Researcher: The target is fluoroacetyl-CoA thioesterase from the Terrabacteria group, possibly just one domain of it: MDRQLNVGIQGEARLTVDESNTAIAHGSGTVSVLATPALIALLENAAQNSVAPFLEAGNTTVGTMVNIKHLAATPVGLNVVAVSRLTELDGRRLVFEVEARDEVEVVATGVHERFIIKADSFMKRAANKSKS

The starting nanobody, numbered sequentially along its chain, is: QVQLVETGGGSVQAGDSLTLSCAASERISSFSWMGWYRQVPGKEREPVAALSSSGTIKNYADSVEGRFTISRDNAKNTMYLRMSSLKPEDTAVYYCAASRWSPGSGEFAYWGQGTQVTVSS

Modeller: None of these binders has been made or tested, so all structures and outcomes are predictions.

Researcher: What happens with two swaps in the binder's CDR2, serine 54 to threonine and asparagine 59 to lysine?

Modeller: Ser54 hydrogen-bonds to the target's Glu12 and rests against its Arg14. Asn59 lies against the target's Ile9 and Phe54 and hydrogen-bonds to the backbone of Gln10. The design ranks far worse than the start, with no reliable binding pose. Lysine may be unable to replace that short polar link, though either swap could be responsible.

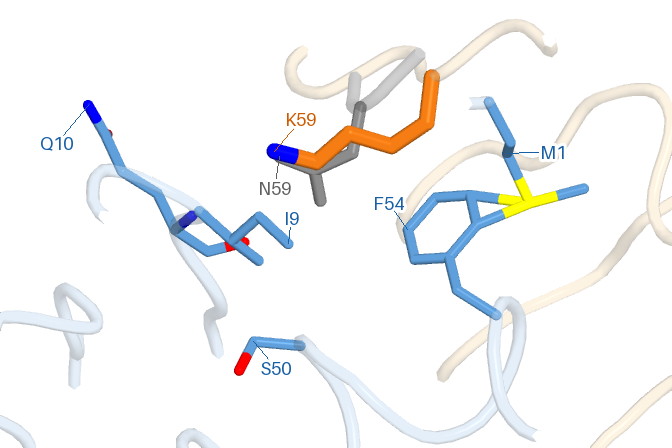
Asparagine 59 to lysine near the target's Ile9, Gln10 and Phe54, with the old side chain gray, the new one orange and target residues blue. Dashes in these pictures mark polar contacts in a single prediction; only those that persist from model to model count as bonds in the text.

Researcher: What about threonine 56 to lysine with asparagine 59 to glutamate?

Modeller: Thr56, also in CDR2, hydrogen-bonds to the target's Glu12, while Asn59 holds the Gln10 backbone. Predicted affinity decreases sharply, and the binder cannot be placed with confidence. Lysine might seem a natural partner for Glu12, but any benefit could be masked by glutamate 59, which lacks asparagine's hydrogen-bond donor.

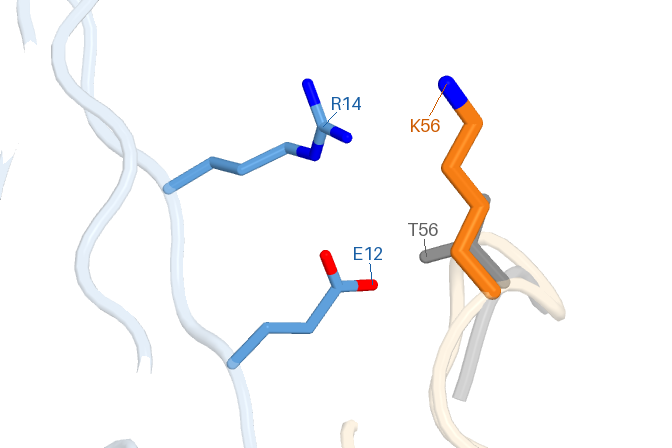
Threonine 56 to lysine, laid onto the earlier pose, with the target's Glu12 and Arg14.

Researcher: And serine 52 to glycine?

Modeller: This CDR2 serine touches the target's Glu12 and hydrogen-bonds to it. The swap ranks better and gives us a new working design. Gly52 makes no lasting contact, and Thr56 also loses its bond to Glu12, so the contacts don't explain the gain. Glycine may let the loop settle more comfortably against the target's strand.

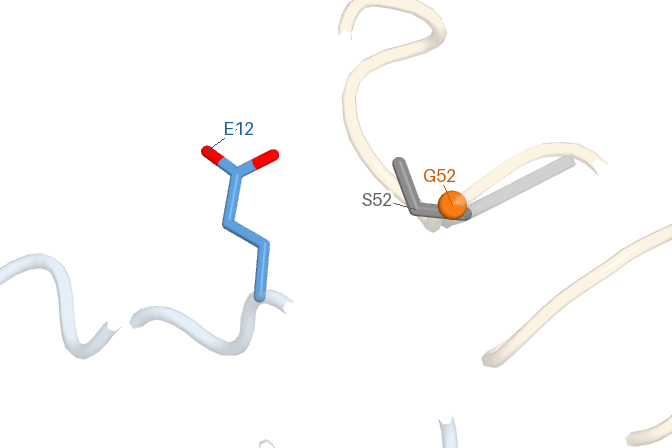
Serine 52 to glycine beside the target's Glu12.

Researcher: In CDR3, what do serine 105 to arginine and phenylalanine 108 to tyrosine do?

Modeller: Neither original residue is in steady contact with the target. Predicted affinity is essentially unchanged, and the working design stays as it is. The new side chains don't engage the target either, which probably explains the indifference.

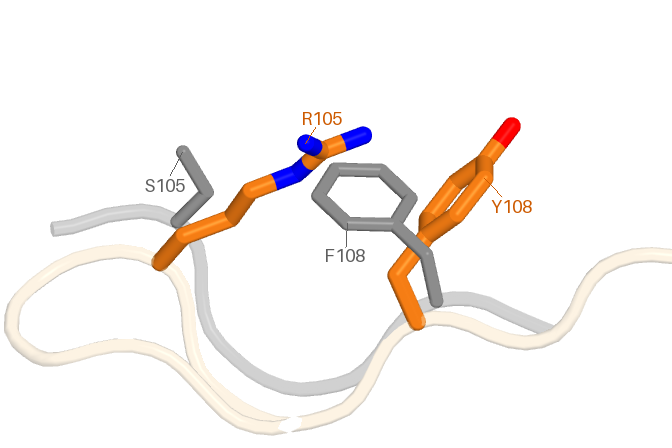
Serine 105 to arginine and phenylalanine 108 to tyrosine, with no target residue near enough to draw.

Researcher: How about threonine 56 to glutamate with phenylalanine 108 to arginine?

Modeller: Thr56 now only grazes the target's Glu12, and Phe108 has no regular partner. Predicted affinity increases, so both swaps enter the working design. Glu56 still just brushes Glu12, and Arg108 finds no partner. The contacts offer no explanation, and neither swap can be credited separately.

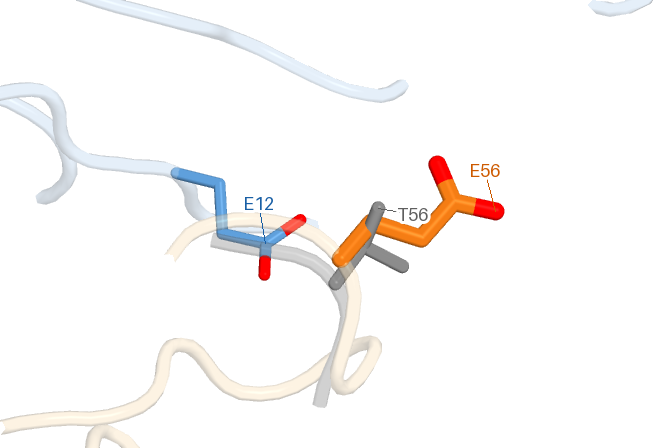
Threonine 56 to glutamate near the target's Glu12.

Researcher: Suppose we change serine 32 to tyrosine and serine 54 to asparagine.

Modeller: Ser32, in CDR1, skims the target's Asn49. Ser54 now bonds to the target's Glu12 through both backbone and side chain. This design ranks far worse. Tyr32 settles against Asn49, while Asn54 touches Glu12 and Arg14 but keeps only the backbone bond, and neighbouring backbone bonds rearrange. Losing the serine hydroxyl or adding bulk at 32 could outweigh the extra contact.

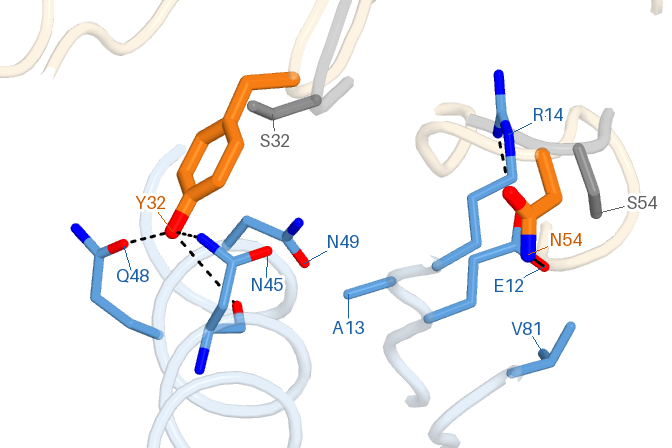
Serine 54 to asparagine and serine 32 to tyrosine, with the target's Glu12, Arg14 and Asn49.

Researcher: What does isoleucine 57 to asparagine do?

Modeller: Ile57, in CDR2, lies across the target's strand at Gln10, Gly11 and Glu12. There is a large decrease in predicted affinity, and no dependable pose emerges. Glycine has no side chain, so the strand probably offers a flat patch that a hydrophobic group covers well. A polar amide would give up water there for little return.

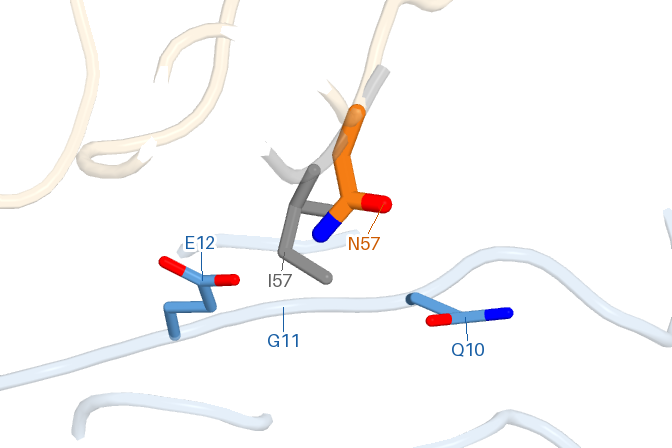
Isoleucine 57 to asparagine by the target's Gln10, Gly11 and Glu12.

Researcher: And isoleucine 57 to leucine?

Modeller: That replaces the same side chain over Gln10, Gly11 and Glu12 with its isomer. It ranks worse, though by less than asparagine. Leu57 covers the same three residues, and the binder's Trp33 gains contact with the target's Ala52. Shape seems to matter as well as hydrophobicity: isoleucine branches closer to the backbone, which may give a better fit.

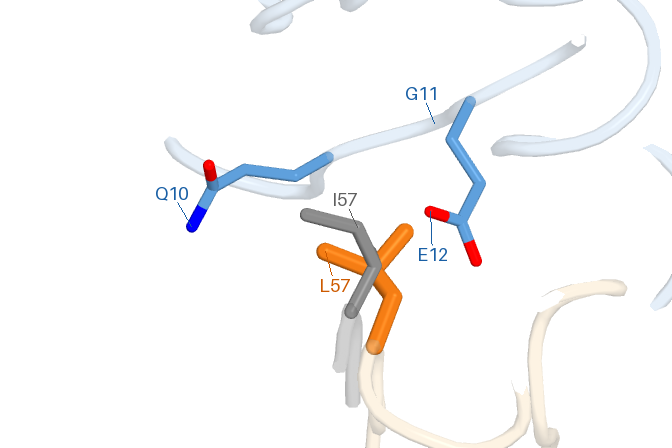
Isoleucine 57 to leucine over the target's Gln10, Gly11 and Glu12.

Researcher: What about serine 54 to aspartate?

Modeller: Ser54 has its two hydrogen bonds to the target's Glu12. The ranking hardly moves, so the working design keeps serine. Asp54 retains the backbone bond and forms a salt bridge with the target's Arg14, and binder residues 55 to 57 add backbone bonds to Glu12. However, the hydroxyl bond is gone and two negative charges now sit close together. The gains and costs appear to cancel.

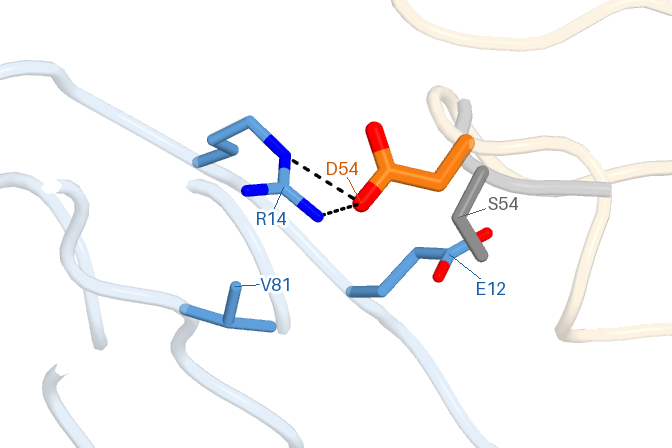
Serine 54 to aspartate with the target's Glu12 and Arg14.

Researcher: How does serine 32 to asparagine fare with asparagine 59 to tryptophan?

Modeller: Ser32 lightly touches the target's Asn49, and Asn59 sits against its Ile9 and Phe54 while bonding to the Gln10 backbone. Predicted affinity decreases steeply, with no trustworthy placement of the binder. Tryptophan may be too large for that space, although the swap at 32 could contribute.

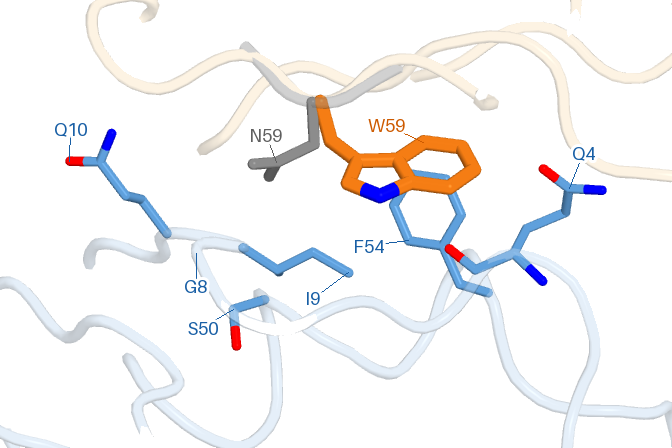
Asparagine 59 to tryptophan, laid onto the earlier pose, among the target's Ile9, Gln10 and Phe54.

Researcher: What of glutamate 107 to tyrosine and alanine 109 to aspartate, both in CDR3?

Modeller: Glu107 makes only glancing contact with the target's Gln48 and Ala52, and Ala109 has no steady contact. The pair ranks better and is carried into the working design. Tyr107 lies against Gln48 and hydrogen-bonds to Asn45 and Asn49 on the target's helix, while Asp109 stays unengaged. Tyrosine suits this amide-rich surface, offering a ring to lean on it and a hydroxyl that can donate and accept bonds. It is the likelier cause, though the two swaps aren't separated.

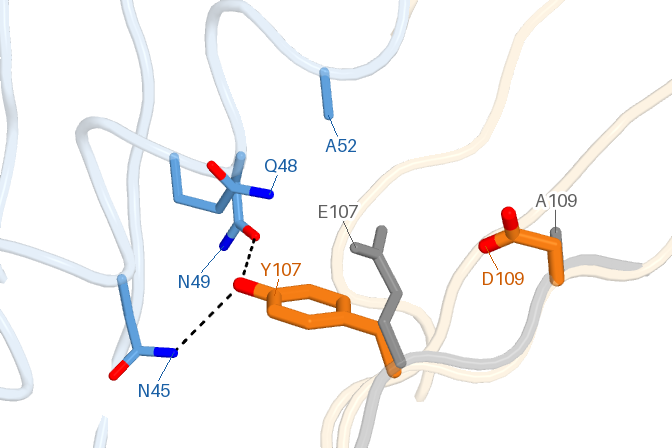
Glutamate 107 to tyrosine and alanine 109 to aspartate, with the target's Asn45, Gln48 and Asn49.

Researcher: In CDR2, what happens with serine 53 to isoleucine and serine 54 to alanine?

Modeller: Both serines bond to the target's Glu12 through their backbones, and Ser54 also uses its hydroxyl. Predicted affinity decreases. Ile53 leans on Glu12 and Arg14 but loses its backbone bond, and Ala54 keeps only the backbone one. Nonpolar contact is probably a poor trade for hydrogen bonds on this charged patch.

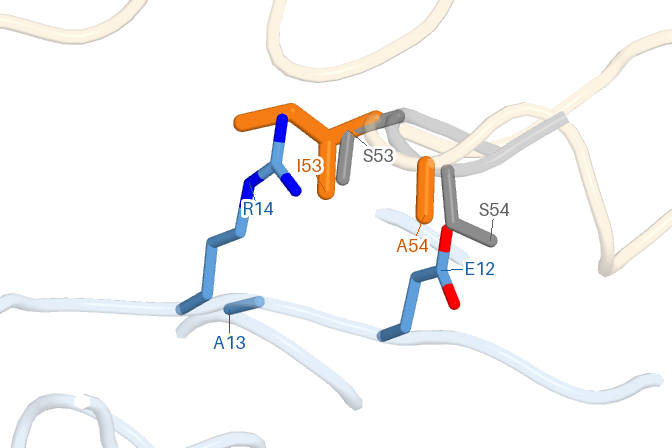
Serine 53 to isoleucine and serine 54 to alanine beside the target's Glu12 and Arg14.

Researcher: And serine 54 to arginine with asparagine 59 to aspartate?

Modeller: Ser54 is doubly bonded to the target's Glu12, and Asn59 is bonded to its Gln10 backbone. The result ranks far worse, and the pose becomes uncertain. Aspartate has asparagine's shape but cannot donate a hydrogen bond, while arginine would bring positive charge near the target's Arg14. Either could be the problem.

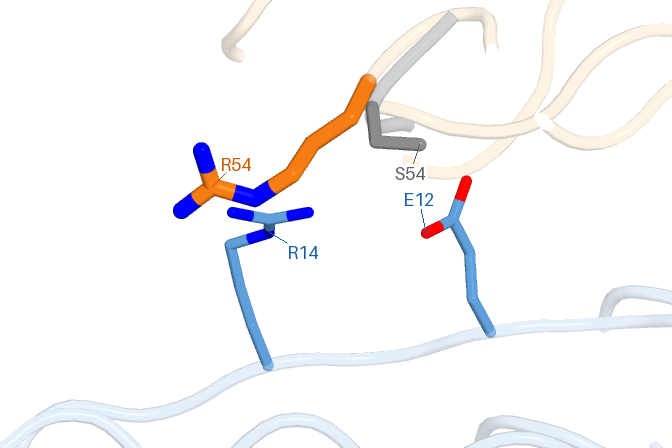
Serine 54 to arginine, laid onto the earlier pose, with the target's Glu12 and Arg14.

Researcher: What about isoleucine 57 to leucine together with tyrosine 107 to proline?

Modeller: Ile57 covers the target's Gln10 to Glu12, and Tyr107 engages its Asn45, Gln48 and Asn49. This combination ranks worse. Leu57 keeps the strand contacts, but Pro107 has no hold on the helix. That loss plausibly hurts, yet leucine alone already ranks worse, so proline's share is unclear.

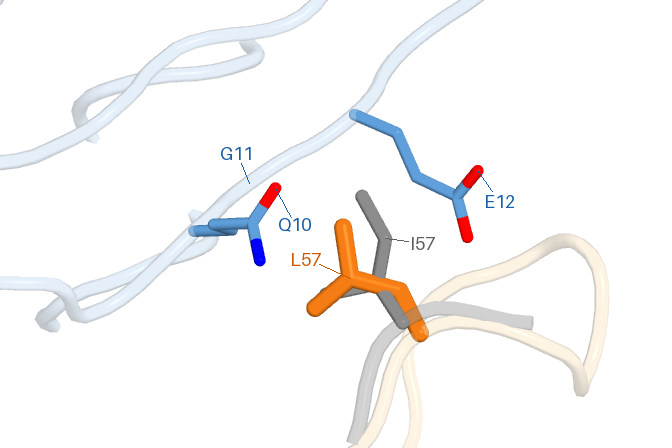
Isoleucine 57 to leucine against the target's Gln10, Gly11 and Glu12.

Researcher: Suppose we take glycine 52 to tyrosine and asparagine 59 to valine.

Modeller: Gly52 just brushes the target's Glu12, and Asn59 contacts its Ile9, Gln10 and Phe54. A large decrease in predicted affinity follows, without a convincing pose. Tyrosine may crowd a spot where glycine outranks even serine, and valine's side chain cannot hydrogen-bond to the Gln10 backbone.

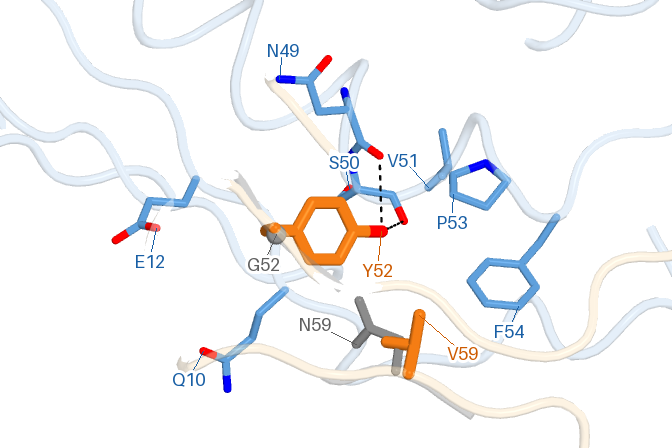
Glycine 52 to tyrosine and asparagine 59 to valine, with the target's Gln10, Glu12 and Phe54.

Researcher: How about serine 54 to tyrosine with asparagine 59 to arginine?

Modeller: These residues again supply the bonds to the target's Glu12 and Gln10 backbone, respectively. The design ranks far worse. Tyr54 touches Glu12 and Arg14 but keeps only its backbone bond. Arg59 still meets Ile9 and Phe54, but bonds to the backbone of the target's Gln4 instead. The binder's Pro47, Ser53 and Asp62 lose contacts with Gln4, Glu12 and Asn6, and its Arg72 comes near the like-charged Arg14. The larger side chains probably push the interface out of alignment.

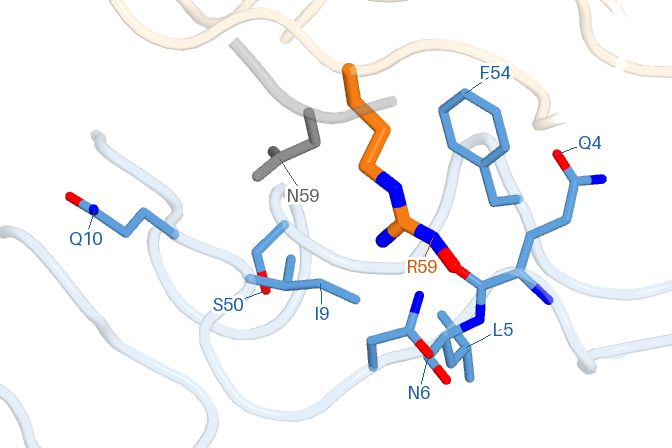
Asparagine 59 to arginine among the target's Gln4, Ile9, Gln10 and Phe54.

Researcher: And in CDR1, serine 32 to histidine with tryptophan 33 to tyrosine?

Modeller: Ser32 grazes the target's Asn49, while Trp33 rests on its Asn49 and Pro53. Predicted affinity decreases greatly, and no pose is well supported. Tyrosine's smaller ring may cover the helix less well, but every design that enlarges Ser32 also ranks far worse, so the cause is unresolved.

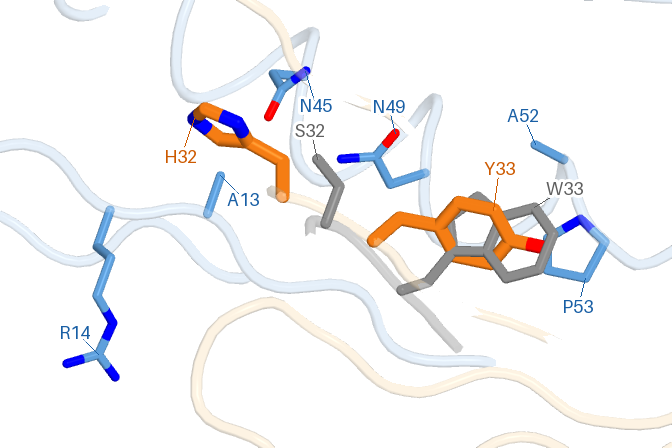
Tryptophan 33 to tyrosine and serine 32 to histidine, with the target's Asn49 and Pro53.

Researcher: Which design is best overall?

Modeller: The one combining serine 52 to glycine, threonine 56 to glutamate, glutamate 107 to tyrosine, phenylalanine 108 to arginine and alanine 109 to aspartate. It ranks far better than the start, and its interface is predicted with confidence: QVQLVETGGGSVQAGDSLTLSCAASERISSFSWMGWYRQVPGKEREPVAALGSSGEIKNYADSVEGRFTISRDNAKNTMYLRMSSLKPEDTAVYYCAASRWSPGSGYRDYWGQGTQVTVSS

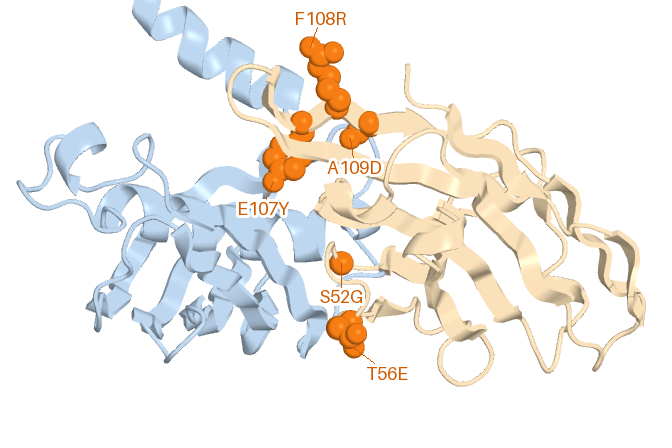
The whole final complex, with the target pale blue, the binder pale orange and side chains that differ from the start as orange spheres.

Researcher: So what does this target want from a binder?

Modeller: Along the target's strand, the predictions favor a compact CDR2. That means glycine at 52, serines at 53 and 54 bonding to Glu12, and isoleucine at 57 covering Gln10 to Glu12. Aspartate is tolerated at 54. They also favor keeping Asn59 on the Gln10 backbone: every design replacing it ranks far worse, although each carries a second swap.

On the helical surface, they favor aromatic side chains, with the binder's Trp33 over Asn49 and Pro53, and its Tyr107 against Asn45, Gln48 and Asn49. The framework adds Tyr37, Pro47 and Ala50 around the target's Pro53 and Phe54, and Asp62 bonding to its Asn6, though none of these four is varied.

The predictions argue against a polar or differently branched residue at 57 and, less certainly, against extra bulk at 32, 52 or 54. Added contact appears to help little when it displaces the short hydrogen bonds along the strand.